A tyrosine on a helix of the target, a DUF6673 domain-containing protein from Amedibacillus dolichus, sits amid a largely hydrophobic site flanked by charged side chains. A 64-residue minibinder lays its first helix across this surface. All structures and binding changes described here come from computation, with none observed experimentally.

Target sequence: MSQFKIPQWEVNGMKLPFDFDDADTMDRYMEAIMQLQEDAKNIATEGTRADEIRSYCALFDKMYDHIFGAGTADKIFEGRKNIRLYDKTYDDFIGFVKRCRMQTQQAMMNKVNKYSGKRNQQKRNFH

Starting binder: MKISEKEIFRIFLKLMIDFKIKKMLAILDIFDGSGSSSSGRELYRQFYEFYFEIIEEFRKLLKQ

In silico complex, binder last:
């Protein structure tokens, strides 16, 4: 398929591709989850509140870098270690990935409707 | 007070991480063709129960 568009997550002036139909992308997504699970076991239990905040942020730095490539988190966050910023960014990311999934599901349903001979003539506005 | 503010904060961070991990996993479960995720509803319920308890301990610690 030479004419399809890969969805782009727009964050801090960047466009980061995420292809829900790509096996390597799904491998990196799953591997990032497994890394988060492992790293969560070793989150800092000593040190200052700042150390705890940095430990929390580091988990997600690794997640974005694994999914999108080395250096991604540094570009997104510009060295800021702020829980509020990281939480907002995660919510944006998950919302984006959910939209990617919905687009894949819609494409599958369109093919099913085409092969069943039952066409959906309703034009849809995506929200 | 038996649980310190530092311990409450650490517990809160751990819960946020666990919740986020489960949300990422739930995206994949829906992709298996189930059409909906009952695990997502259970995650919200578990989060609210635990979150409420943590907030109440935190309020005690701050001595309003």
């Amino acid at each position: 398929m030479s004419q399809f568009k890969i969805p782009q997550w727009e964050v801090n002036g960047m466009k980061l591709p995420f292809d829900f139909d790509d096996a390597d992308t799904m491998d990196r997504y799953m591997e990032a989850i497994m890394q988060l699970q492992e790293d969560a076991k070793n989150i800092a239990t000593e040190g200052t509140r700042a150390d705890e905040i940095r430990s929390y942020c580091a988990l997600f730095d690794k997640m974005y870098d694994h999914i999108f490539g080395a250096g991604t988190a540094d570009k997104i966050f510009e060295g800021r270690k702020n829980i509020r910023l990281y939480d907002k960014t995660y919510d944006d990311f998950i919302g984006f990935v959910k939209r990617c999934r919905m687009q894949t599901q819609q494409a599958m349903m369109n093919k099913v409707n085409k092969y069943s001979g039952k066409r959906n003539q309703q034009k849809r506005n995506f929200h | 007070m038996k649980i310190s503010e530092k311990e409450i904060f650490r517990i809160f961070l751990k819960l946020m991480i666990d919740f986020k991990i489960k949300k990422m996993l739930a995206i994949l479960d829906i992709f298996d063709g189930s059409g909906s995720s009952s695990s997502g509803r259970e995650l919200y319920r578990q989060f609210y129960e635990f979150y409420f308890e943590i907030i109440e301990e935190f309020r005690k610690l701050l001595k309003q």

Each round alters the binder's best version so far, the incumbent, and is compared with it.

## Round 1: E5D/K6Q/L13M/M24Q

In the binder's first helix, E5 grazes target R49, K6 bonds to target E52 and the G47 backbone, L13 lies against target E52 and Y56, and M24 nestles among target Y29, I33, M63 and Y90. The combination is predicted to be severely damaging, and no reliable pose emerges. Placing a polar amide in the hydrophobic surroundings of M24 is a plausible cause, though no substitution is isolated.

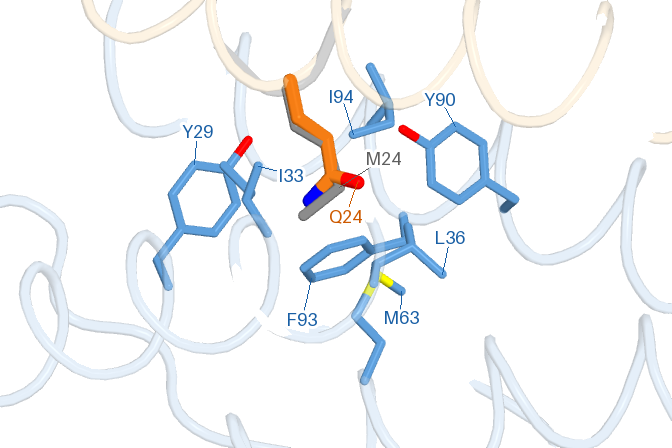
M24Q among target Y29, I33, M63 and Y90, with the old side chain gray, the new one orange and target residues blue. Here and below, any dashes link polar atoms that lie close in one sampled model; a bond that most other predictions lack is treated as absent in the text.

## Round 2: K6M

Binder K6 forms a salt bridge with target E52 and a hydrogen bond to the target's G47 backbone. Methionine is predicted to be tolerated, ranking about level, and the incumbent stays. M6 rests against target R49 while binder R10 gains contact with target E52, which may offset the lost polar bonds.

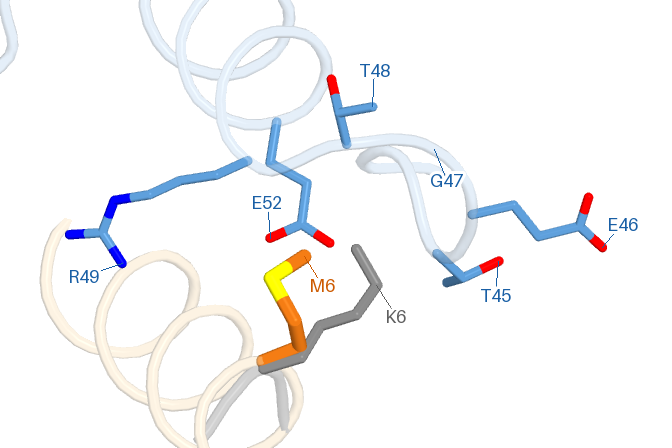
K6M near target G47, R49 and E52.

## Round 3: I27A

Late in the first helix, binder I27 contacts target F20, I94 and V97. The alanine variant ranks worse and cannot be placed with confidence. A methyl group is probably too small to fill this hydrophobic patch.

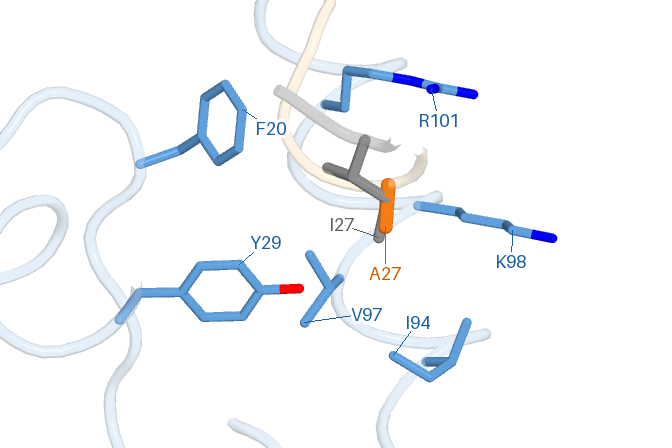
I27A beside target F20, I94 and V97.

## Round 4: I17Y

Binder I17, midway along the first helix, sits against target Y56, L59 and F60. Tyrosine is expected to hurt badly, and the model finds no dependable pose. The space likely cannot accommodate a large ring with a polar tip.

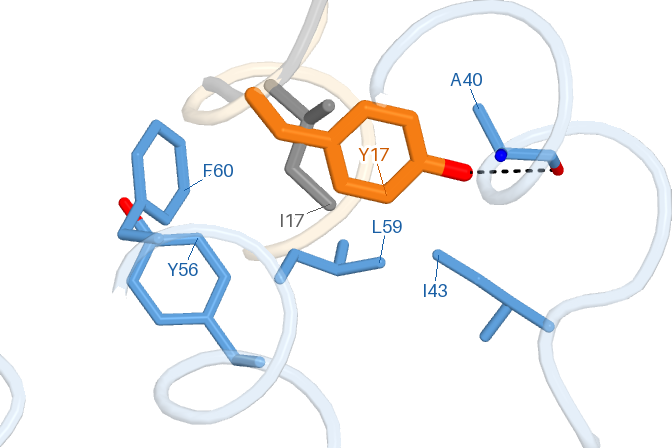
I17Y with target Y56, L59 and F60.

## Round 5: M16S

The neighbouring binder residue, M16, leans on target Y56. With serine the modelled interface improves, and this design becomes the incumbent. S16 hydrogen-bonds to that tyrosine, suggesting that a small polar group suits the spot. Farther along, binder K23, I27 and L28 gain contacts with target I94, R101 and F20, respectively, while the binder's loop loses some, so the benefit may not be purely local.

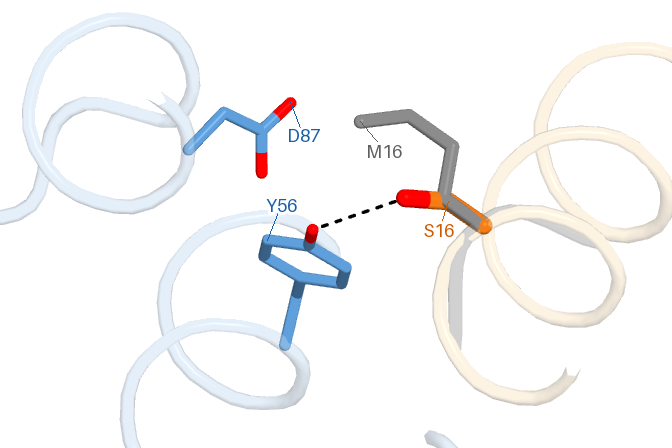
M16S next to target Y56 and D87.

## Round 6: K6Y/K20R/D29E/F50I

Binder K6 pairs with target E52. Binder K20 hydrogen-bonds to target Y56, forms a salt bridge with D87 and lies along F60 and Y90. In the binder's loop D29 pairs with target R101, and in its second helix F50 touches target Q37, A40 and K41. The variant underperforms greatly in silico, without a credible pose. Arginine keeps the charge at position 20 but may fit its close surroundings poorly, although the other substitutions could equally be responsible.

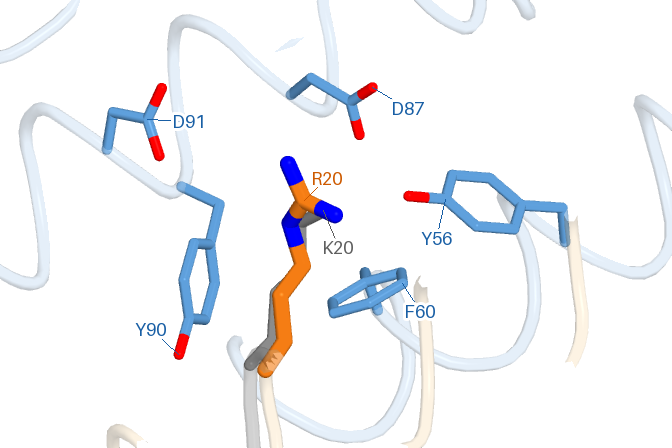
K20R among target Y56, F60, D87 and Y90.

## Round 7: L28R

Binder L28 closes the first helix against target F20 and Y29. Arginine ranks far worse. It trades both aromatic partners for target M30, and binder I27 loses target V97. A charged group seems ill suited to this nonpolar corner.

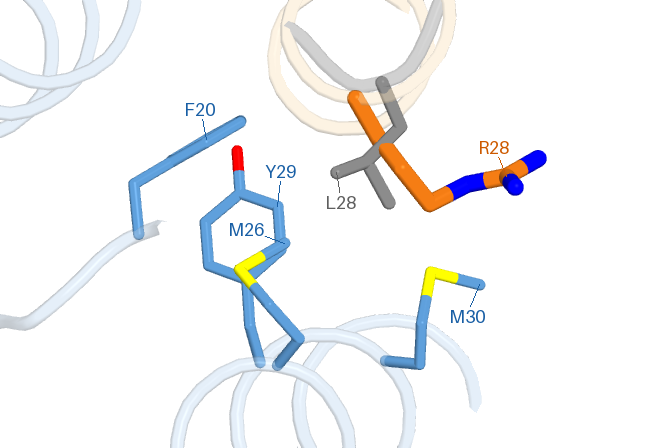
L28R near target F20, M26, Y29 and M30.

## Round 8: L28I

The same leucine, touching target F20 and Y29, now becomes its isomer. The modelled interface deteriorates, though less steeply. I28 keeps target Y29 but loses F20, and the binder's second helix sheds contacts. Hydrophobicity alone appears insufficient, perhaps because a side chain branched near the backbone has too little reach.

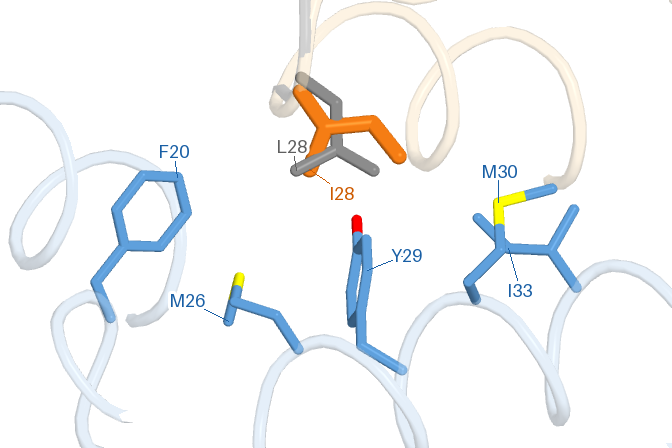
I28 replacing leucine near target F20, Y29 and M30.

## Round 9: I30W

In the binder's loop, I30 only brushes target M30. Tryptophan is predicted to be damaging. It settles against that methionine, but binder L43 loses the same partner and binder F50 loses target A40 and K41. The bulky ring may gain its contact by displacing the second helix.

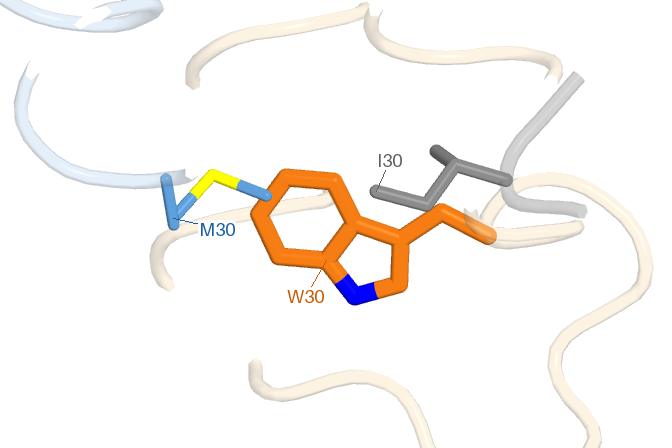
I30W beside target M30.

## Round 10: E5Q/L28F/F47W/F50S

Binder E5 here forms a salt bridge with target R49, and binder L28 touches target F20 and Y29. On the second helix, F47 contacts target I33 and Q37, and F50 contacts target Q37, A40 and K41. The variant outperforms the incumbent in silico and replaces it, carrying all four substitutions forward.

F28 spreads across target M26, Y29 and M30, whereas W47 only skims target Q37, and Q5 and S50 make no lasting contact. The S16 hydrogen bond and the D29 salt bridge also disappear. The phenylalanine is an attractive explanation, but this round cannot separate it from the rest.

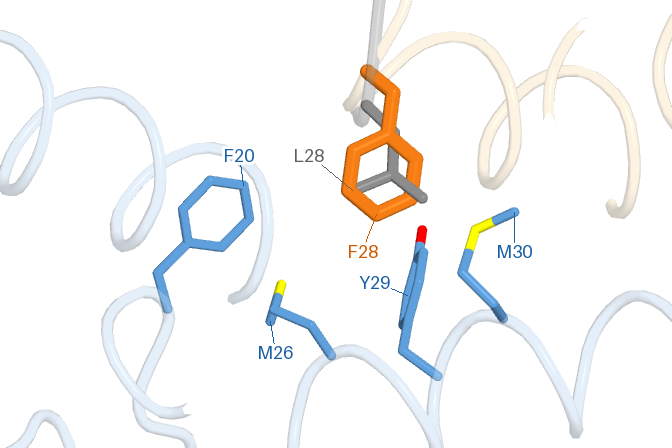
L28F with target F20, M26, Y29 and M30.

## Round 11: K14L/S16A/K20E/A26E

Along the first helix, K14 touches target I43, S16 rests on target Y56, K20 bonds to target Y56 and D87, and A26 grazes target R101. Together the substitutions are expected to hurt greatly, and the pose becomes unreliable. K20E would set a negative charge beside target D87, a likely but unisolated cause.

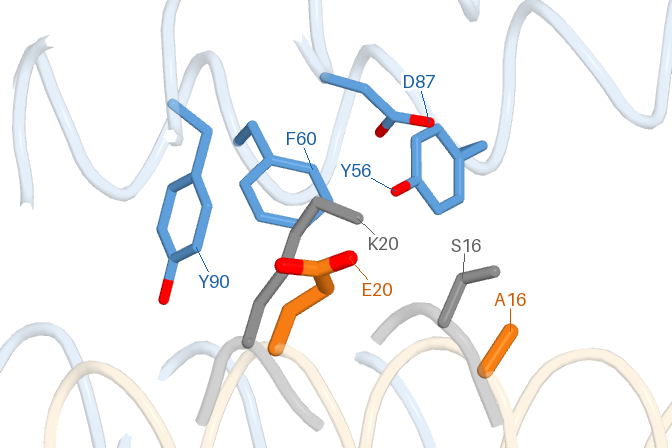
K20E and S16A near target Y56, F60, D87 and Y90.

## Round 12: L43K

On the second helix, binder L43 contacts target M34, and its backbone hydrogen-bonds to target Q37. Lysine ranks far worse. K43 holds no steady contact, suggesting that a charged side chain cannot maintain this hydrophobic foothold. The S16 hydrogen bond to target Y56 returns without rescuing the design.

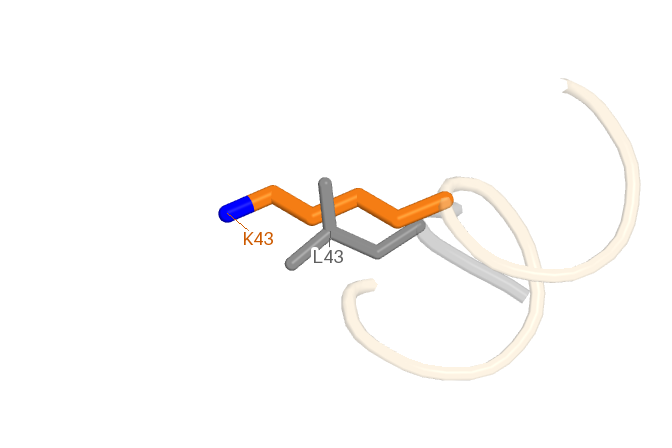
L43K with the old binder overlaid on the new pose, where no target residue is near enough to draw.

## Round 13: S38P

Binder S38, early in the second helix, has no persistent contact with the target. Proline is predicted to be advantageous and joins the incumbent. It makes no steady contact either, but binder F28 now reaches target F20. Proline may restrict the local backbone and so act indirectly.

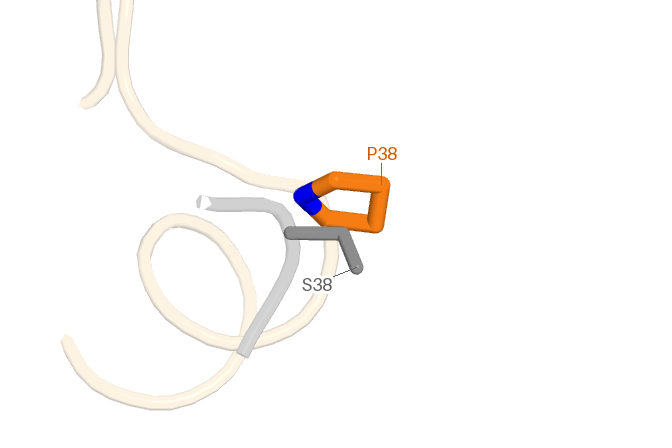
S38P, with no target residue close enough to draw.

## Round 14: F28L

Binder F28 now covers target F20, M26, Y29 and M30. On restoring leucine, the modelled interface deteriorates sharply. L28 retains only target Y29 and M30. This single reversal supports a real contribution from the phenylalanine, probably because its broad ring spans a patch that leucine only partly covers.

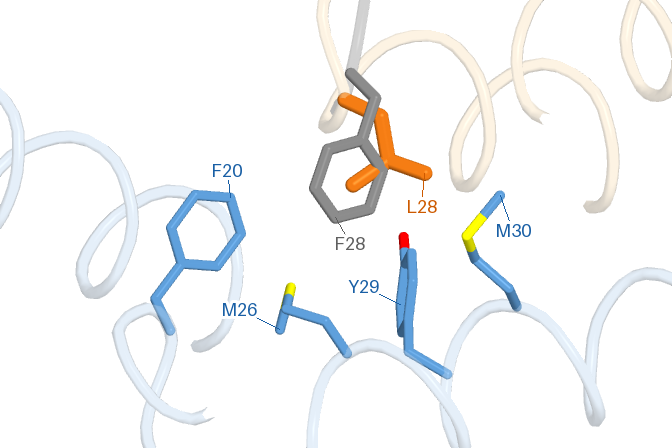
F28L against target F20, M26, Y29 and M30.

## Round 15: K6E/L13G/L25F/I27V

Binder K6 pairs with target E52, L13 lies on target E52 and Y56, L25 touches target I33, and I27 sits among target F20, Y29, I94, V97 and K98. The set is predicted to be highly damaging, leaving no trustworthy pose. Charge repulsion at 6, a helix-weakening glycine at 13, crowding at 25 and reduced bulk at 27 could each contribute.

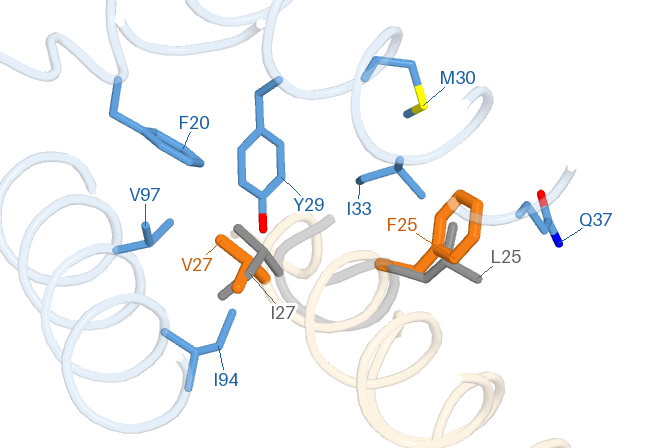
I27V and L25F near target F20, Y29, I33, I94 and V97.

## Round 16: L43K

This substitution recurs in the incumbent containing P38, where binder L43 still engages target M34 and Q37. It again underperforms by a wide margin in silico. K43 has no stable partner, reinforcing the inference that this position needs a nonpolar side chain.

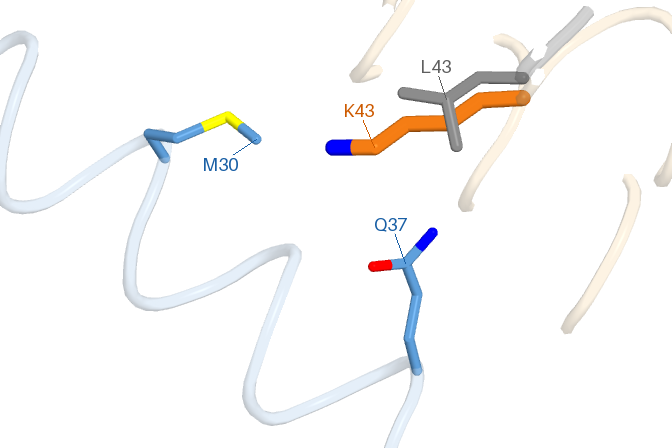
L43K near target M30 and Q37, with the old binder overlaid on the new pose.

## Round 17: I30P

Binder I30 makes only glancing contact with target M30. Proline ranks far worse, and the incumbent stands. P30 skims target R101 and Q105, while binder F28 loses target F20 and binder M24 loses target L36. As with tryptophan, changing this loop residue seems to disturb packing elsewhere.

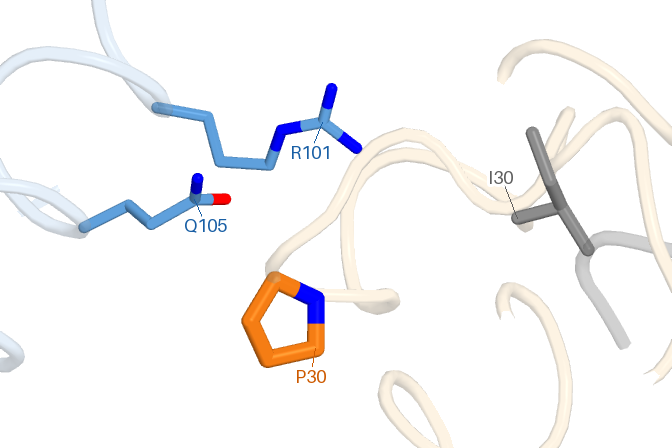
I30P near target R101 and Q105, with the old binder overlaid on the new pose.

## What the predictions favor

The best design, from round 13, carries E5Q/M16S/L28F/S38P/F47W/F50S. It ranks far better than the start and has a confidently predicted interface.

Final binder: MKISQKEIFRIFLKLSIDFKIKKMLAIFDIFDGSGSSPSGRELYRQWYESYFEIIEEFRKLLKQ

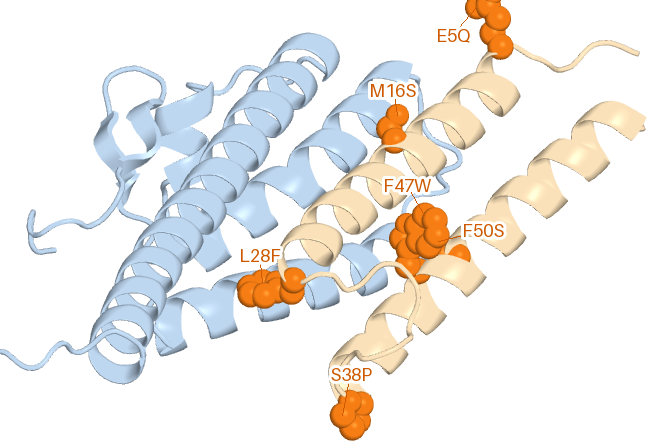
The final complex, with the target pale blue, the binder pale orange and side chains that differ from the start as orange spheres.

The predictions favor a helix with closely fitted hydrophobic side chains: isoleucine at binder position 17 against target Y56, L59 and F60, isoleucine at 27 against target F20, I94 and V97, and phenylalanine at 28 across target F20, M26, Y29 and M30. Binder F9, L13, I21, M24 and L25 complete this face, although none is tested alone.

Around target Y56, serine is preferred to methionine at binder position 16, even though its hydrogen bond comes and goes. Binder K20 complements target D87, but the evidence for keeping it comes only from combined substitutions. The charge at binder position 6 appears dispensable. Beyond the first helix, the predictions favor isoleucine at 30, proline at 38 and leucine at 43.

The changes to avoid are tyrosine at 17, alanine at 27, a smaller aliphatic residue at 28, positive charge at 28 or 43, and tryptophan or proline at 30.